# Shaping an antibody against a mixed polar and greasy face of Cys-tRNA(Pro)/Cys-tRNA(Cys) deacylase

This site on Cys-tRNA(Pro)/Cys-tRNA(Cys) deacylase poses a problem of mixed chemistry. Acidic and basic side chains lie among leucines, valines and prolines, spread over helices, strands and loops. A binder has to cover the nonpolar surface without stranding a charge or burying a polar group that has no partner.

Target sequence: MLRKHQVSFEEHPYPYEEHGGTSVSARELGVPEHAVVKTLVMQDEAARPMIVLMHGDCKVSTKNLARSIGCKSVEPCKPEVAQRHSGYLIGGTSPFSTRKAMPVYVEQSILDLPRIYINGGRRGFLVSLAPQVLIDLLKAKPVQCALQD

Starting antibody Fv: VH: DVQLQESGPSLVKPSQTLSLTCSVTGDSITRSSWSWIRKFPGNRLEYMGYVDDRGGAKYNPSLKSRISITRDTSKNQYYLDLNSVTTEDTATYYCANLNRGYWGQGTLVTVSA VL: DIVLTQSPATLSVTPGNSVSLSCRASQSIGWNLHWYQQKSHESPRLLIKFADFLQSGIPSRFSGSGSGTDFTLSINSVETEDFGMYFCQQRSLGNTTFGGGTKLEIK

Modelled complex:
């Protein structure tokens, strides 16, 4: 998807650790965890899936997210459900070229960063790019739902 | 508090290079992208370009043959050089962090013989 | 190039009344439209990001709306401190542009 649309990006492989999360990738790449973006597959009260992009060192306020998108509640998808919707393994979830098209929401403060690091579609593999790509390519809708960890 | 302050000459002769400094306090310039914008007489704003968190620069295509934006991380400063100026380059020049909405106070530069 | 056209060029209003300022993009920019205020002898001040995200410290009488090509900045019950220039801005990859501005002045 990125190469097809001629997006400028860099590839960042790193040693994957099971259950290591964004703190491991931030450490191995030598970048702030705040600039590492996690791709969360979530669902509303009717089990309709969505992608939520969040800082690695923040949590999603499900209350604020539900309010922002106009649904009753949101919750993370179970791992098997998330993999079925996205087409990626847990720990390798990318918002690019997902199996099922889903609405994409991005924490608005991510868009203030000069550069982000986001999973490229497999474990131990990030790409770095300008956050504007999320808007232009994924049509991500900005939301305000970050909670500090 | 992040603060930006422009400094440099207020008068430059045609054909010379306009050189400005932006001094940044309250944050490291290596943690963001930093821009130059100018406002012409008549209130028209023009984006000139930026230097990114790694020192790479991108420029407005209309200026790319004449413009250079650089930085000195040890001084926490970034710079504008605009070559071969004409009277059409008379403007108020701002340094800014557009992502965060921080702007300097602006400095008027007049290009006149 | 994406051209932003602001209208009207000048808007005269009596304090206490409400106003709407228009910004039209030459092609769809989604929600990638931002609003600034600039008073005389001051730097631009960011009011709204991404069409409708009111920035911290900006009075709630300001609001933004629109998507695609047509965007509006609304000011409910204009106060004397609100007079000045208003600019819209779009940020695309590699090329940021500004609208020509709307001057808000006392009637």

Every structure and binding outcome described here was computed, and none was measured. Binder residues carry H: for the heavy chain or L: for the light chain and are numbered sequentially along each, while target residues have no prefix. Each step was compared with the template, meaning the best design up to that point.

In the starting model, H:Asp52 and H:Asp53 formed salt bridges with Arg115, H:Arg54 paired with Glu10, and L:Lys49 paired with Asp112. The light-chain aromatics L:Trp31, L:Phe50 and L:Phe53 lay against a patch that included Leu111, Lys141, Pro142 and Val143.

## Step 1: H:N99Q

H:N99Q, in CDR-H3, was predicted to strengthen binding. The asparagine had only grazed Leu111, Asp112 and Leu113. Glutamine, longer by a methylene, hydrogen-bonded to the backbone of both leucines and rested against Asp112. The extra reach probably let the amide satisfy main-chain groups where a target helix gives way to a loop. Although H:Arg54 lost a hydrogen bond to Tyr117, this variant became the template.

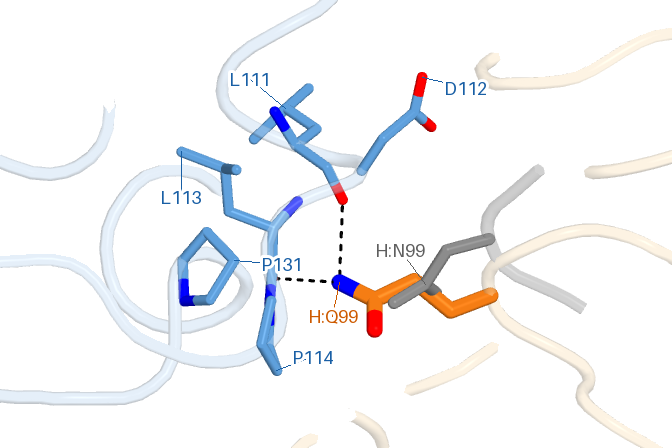
H:N99Q beside Leu111, Asp112 and Leu113, with the old side chain in gray, the new one in orange and target residues in blue. The close-ups each come from a single predicted structure, whose polar contacts are dashed; only those that persist from model to model count as bonds in the text.

## Step 2: L:G30Y

Computed binding was essentially unchanged by L:G30Y in CDR-L1. The glycine had made no consistent contact, whereas the tyrosine lay against Lys139. Meanwhile L:Leu93 lost its contact with Val133. A ring against a flexible lysine may simply be worth little, and the template was kept.

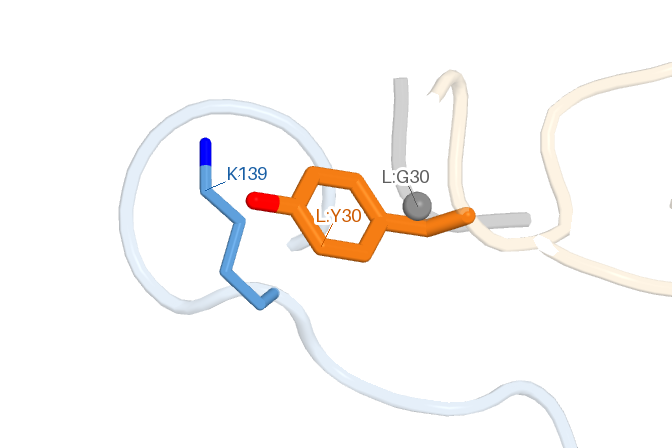
L:G30Y shown with Lys139 of the target.

## Step 3: H:S32G

The CDR-H1 mutation H:S32G underperformed in silico. Serine and glycine alike only brushed Pro114, and the neighbouring H:Arg31 gained a contact with that proline. These contacts do not account for the decline, and the serine stayed.

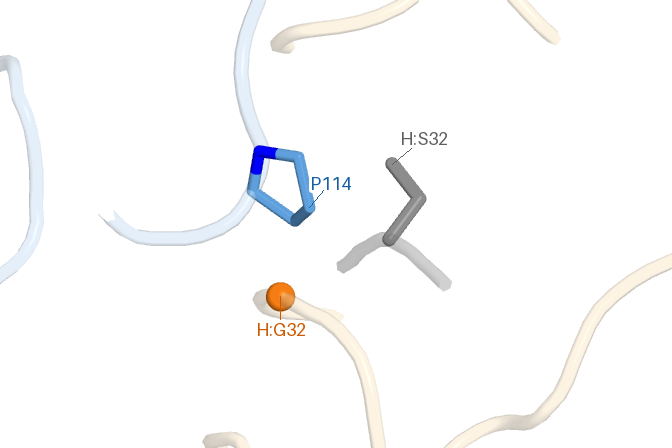
H:S32G next to Pro114.

## Step 4: H:D53F, H:Q99N and L:L93R

Combining H:D53F, H:Q99N and L:L93R gave a far poorer predicted binder, which was discarded. In the template, H:Asp53 paired with Arg115 and H:Gln99 held the target backbone. L:Leu93, in CDR-L3, lay against Gln132, Val133 and Asp136, with a backbone hydrogen bond to the last.

The variant could not be placed reliably on the target, so its contacts are unknown. Phenylalanine cannot form the salt bridge, and arginine puts a charge where leucine had covered a valine. The starting design had docked with H:Asn99, so that reversion alone seems an unlikely explanation, but the three effects were not separated.

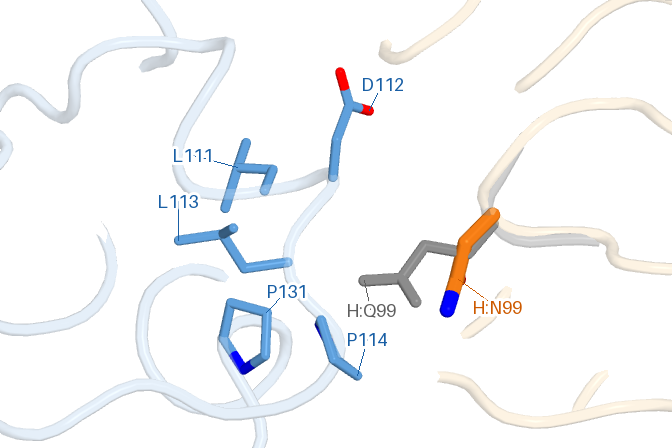
H:Q99N near Leu111, Asp112 and Leu113, with the variant superimposed on the template's pose.

## Step 5: H:S32G, H:R54L and L:G30Y

The trio H:S32G, H:R54L and L:G30Y outperformed the template in silico, and all three were carried forward. In CDR-H2, H:Arg54 had formed a salt bridge with Glu10 while holding its positive charge close to Arg115. Leucine packed against both residues with no charge of its own. As in the earlier steps, H:Gly32 skimmed Pro114, H:Arg31 settled against it, and L:Tyr30 met Lys139.

On their own, the glycine had been unfavorable and the tyrosine neutral, so relief of the repulsion with Arg115 is an attractive explanation. However, H:R54L was never tested alone, and the gain may depend on the combination.

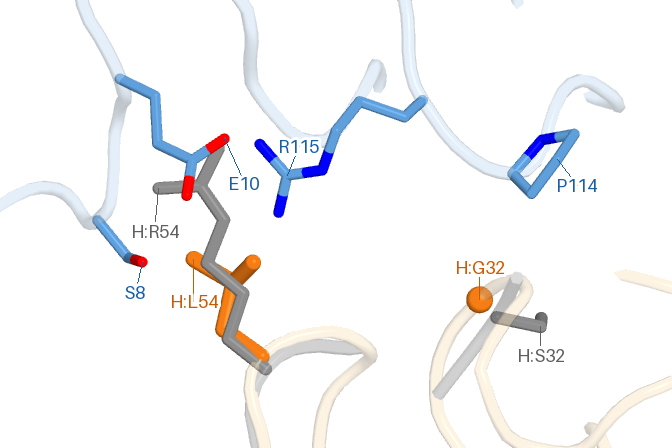
H:R54L and H:S32G with Glu10, Pro114 and Arg115, the previous binder superimposed on the new pose.

## Step 6: H:D53E, H:Q99R and L:L93A

With H:D53E, H:Q99R and L:L93A, computed binding went down sharply, and the template stood. No credible pose emerged. Glutamate kept the charge that paired with Arg115 but moved it outward. Arginine replaced the amide that fitted against the backbone of Leu111 and Leu113 with a longer, charged group, and alanine removed most of the side chain that had covered Gln132, Val133 and Asp136. Any of these could have contributed.

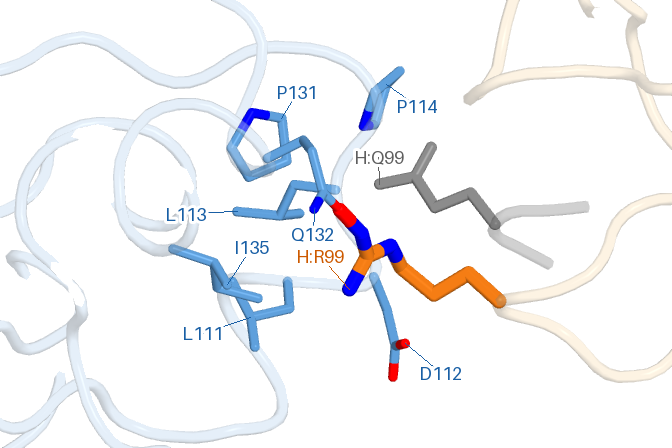
H:Q99R with surrounding target residues, including Leu111, Asp112, Leu113 and Gln132.

## Step 7: L:F50I, L:S92G and L:L93R

The light-chain set L:F50I, L:S92G and L:L93R was far inferior by the score and was not kept. In the template, L:Phe50 of CDR-L2 sat on a hydrophobic cluster of Leu111, Ile135 and Pro142, while L:Ser92 had only glancing contact with Gln132 and Asp136. The variant had no dependable pose. It had given up both the aromatic ring and the packing leucine at L:93, and this step could not apportion the loss.

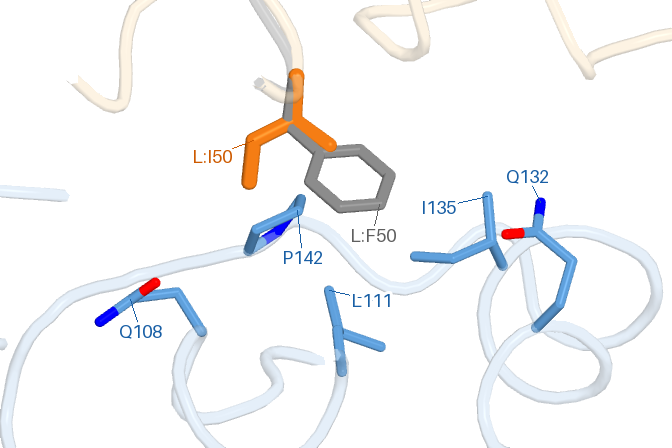
L:F50I near Leu111, Ile135 and Pro142, with the variant overlaid on the template's pose.

## Step 8: H:R31V, H:D53Y and L:F50Y

Together, H:R31V, H:D53Y and L:F50Y were predicted to weaken binding greatly, so the template remained. Again the model could not settle on a complex. Valine shortened the side chain that had lain on Pro114, and tyrosine at H:53 removed a charge partner for Arg115. Tyrosine at L:50 kept the ring but added a hydroxyl, which could be costly to bury among nonpolar residues. These remain possibilities, since none of the three was isolated.

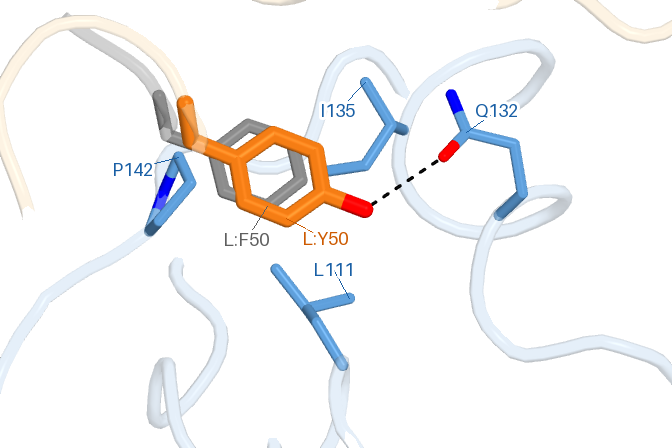
L:F50Y beside Leu111, Gln132, Ile135 and Pro142.

## Step 9: L:G94L

L:G94L, in CDR-L3, gave a better predicted binder and became the template. Neither glycine nor leucine touched the target consistently, so direct contacts do not explain the gain. Replacing a glycine restricts the backbone, and this might have steadied the loop that presents L:Arg91 and L:Leu93 to Gln132, but that is conjecture.

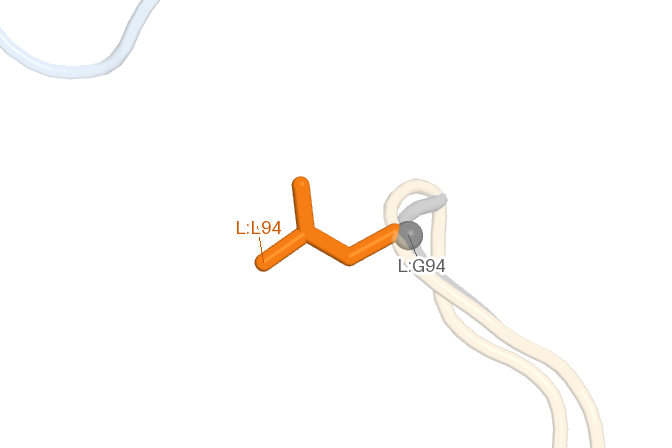
L:G94L, with no target residue near enough to be drawn.

## Step 10: L:Y30H

L:Y30H was about level with the template by the score. Histidine lay against Lys139 as tyrosine had, suggesting that this contact was indifferent to the size and polarity of the ring. The tyrosine was retained.

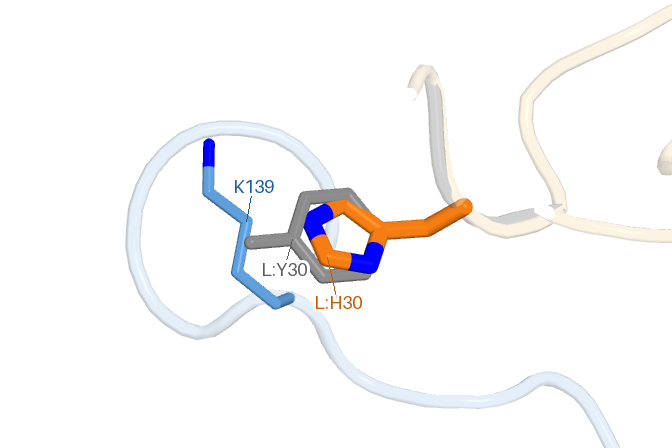
L:Y30H alongside Lys139.

## Step 11: H:K58V

Predicted binding barely moved with H:K58V in CDR-H2. Neither side chain engaged the target in a lasting way, which probably explains why losing a positive charge here mattered so little. The mutation was not adopted.

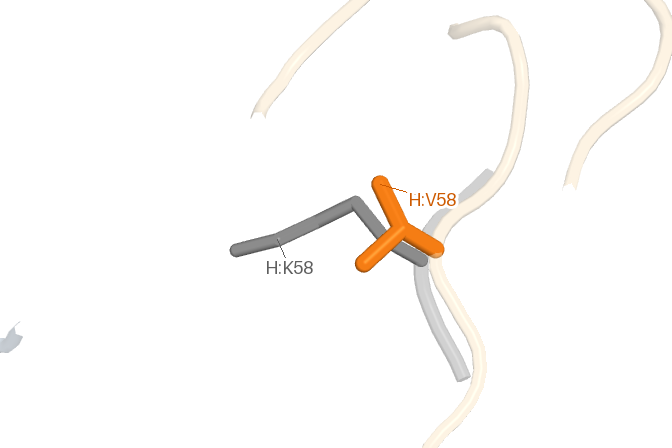
H:K58V, with no target residue within drawing range.

## Step 12: L:Y30G

The reversion L:Y30G performed much like the template in silico. The Lys139 contact disappeared with the ring, at no evident cost. This agreed with steps 2 and 10, as glycine, histidine and tyrosine all served about equally well. The template kept L:Tyr30.

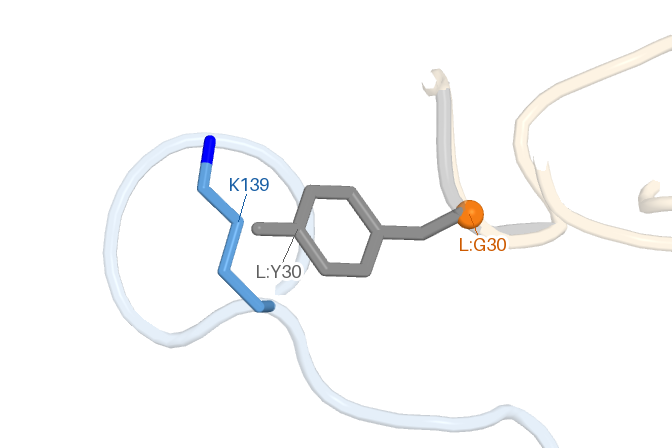
L:Y30G shown with Lys139.

## Step 13: L:F50I

Made alone, L:F50I drove computed binding steeply down and was rejected. Isoleucine still touched Leu111 and Pro142 but no longer reached Ile135. Elsewhere H:Arg100 lost its contact with Asp112, and a new hydrogen bond from L:Lys49 to Gln108 did not compensate.

Hydrophobicity alone was evidently insufficient. The broad, flat ring seems to have spanned the cluster in a way that a smaller, branched side chain could not. This mutation could therefore explain much of the decline in step 7, although here the variant still had a pose.

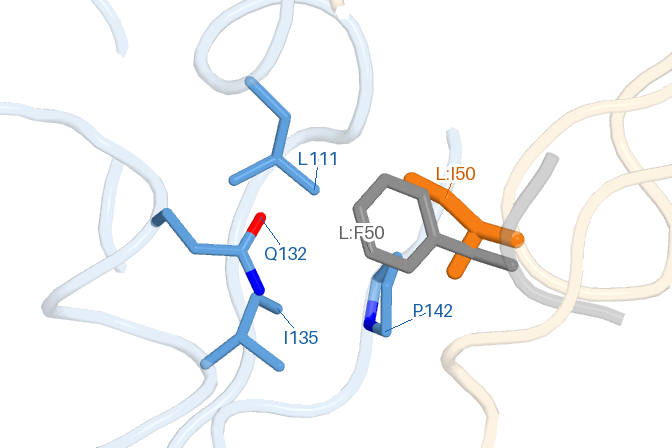
L:F50I with Leu111, Gln132, Ile135 and Pro142.

## Step 14: H:T30S

H:T30S, in CDR-H1, left predicted binding about where it was. Neither threonine nor serine made a persistent contact with the target, so the lost methyl group had little to affect. The template was unchanged.

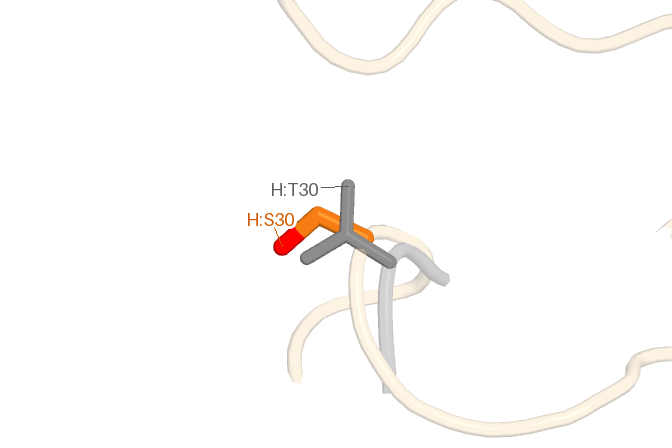
H:T30S, with no target residue close enough to appear.

## The resulting design

The best design was the template from step 9, carrying H:S32G, H:R54L, H:N99Q, L:G30Y and L:G94L. It was a far better predicted binder than the starting antibody, and its interface was modelled with confidence.

Final sequence: VH: DVQLQESGPSLVKPSQTLSLTCSVTGDSITRGSWSWIRKFPGNRLEYMGYVDDLGGAKYNPSLKSRISITRDTSKNQYYLDLNSVTTEDTATYYCANLQRGYWGQGTLVTVSA VL: DIVLTQSPATLSVTPGNSVSLSCRASQSIYWNLHWYQQKSHESPRLLIKFADFLQSGIPSRFSGSGSGTDFTLSINSVETEDFGMYFCQQRSLLNTTFGGGTKLEIK

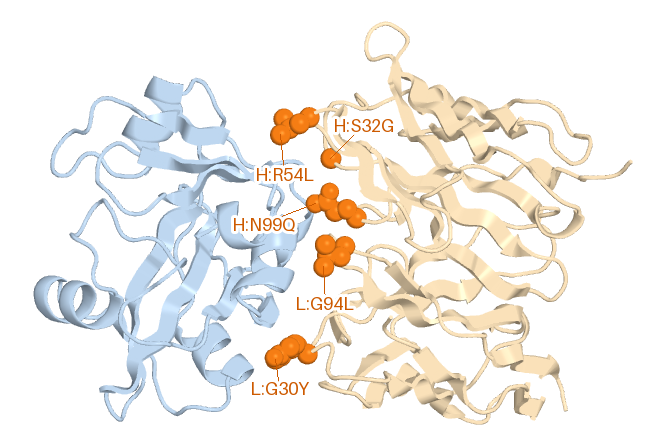
The final complex, with the target in pale blue, the binder in pale orange and side chains that differ from the start as orange spheres.

## What this target wants

The predictions favor two features most clearly, each supported by a single mutation. One is phenylalanine at L:50, spanning Leu111, Ile135 and Pro142, where isoleucine should be avoided. The other is glutamine at H:99, long enough to hydrogen-bond to the backbone of Leu111 and Leu113. Around them, the model placed L:Trp31, L:Asn32 and L:Phe53 against the same face, with L:Lys49 and H:Arg100 meeting Asp112.

Near Arg115, the predictions favor aspartate at H:53 and an uncharged leucine at H:54 over a second positive charge. Against Gln132 and Val133 they favor keeping L:Leu93. This evidence is less direct, because these positions changed only in combinations, but every variant that replaced H:Asp53 or L:Leu93 lost its pose.

Leucine was preferred to glycine at L:94 despite making no steady contact, while H:S32G is best avoided on its own. L:30, H:30 and H:58 tolerated the substitutions tried, and adding a contact with Lys139 brought no computed benefit.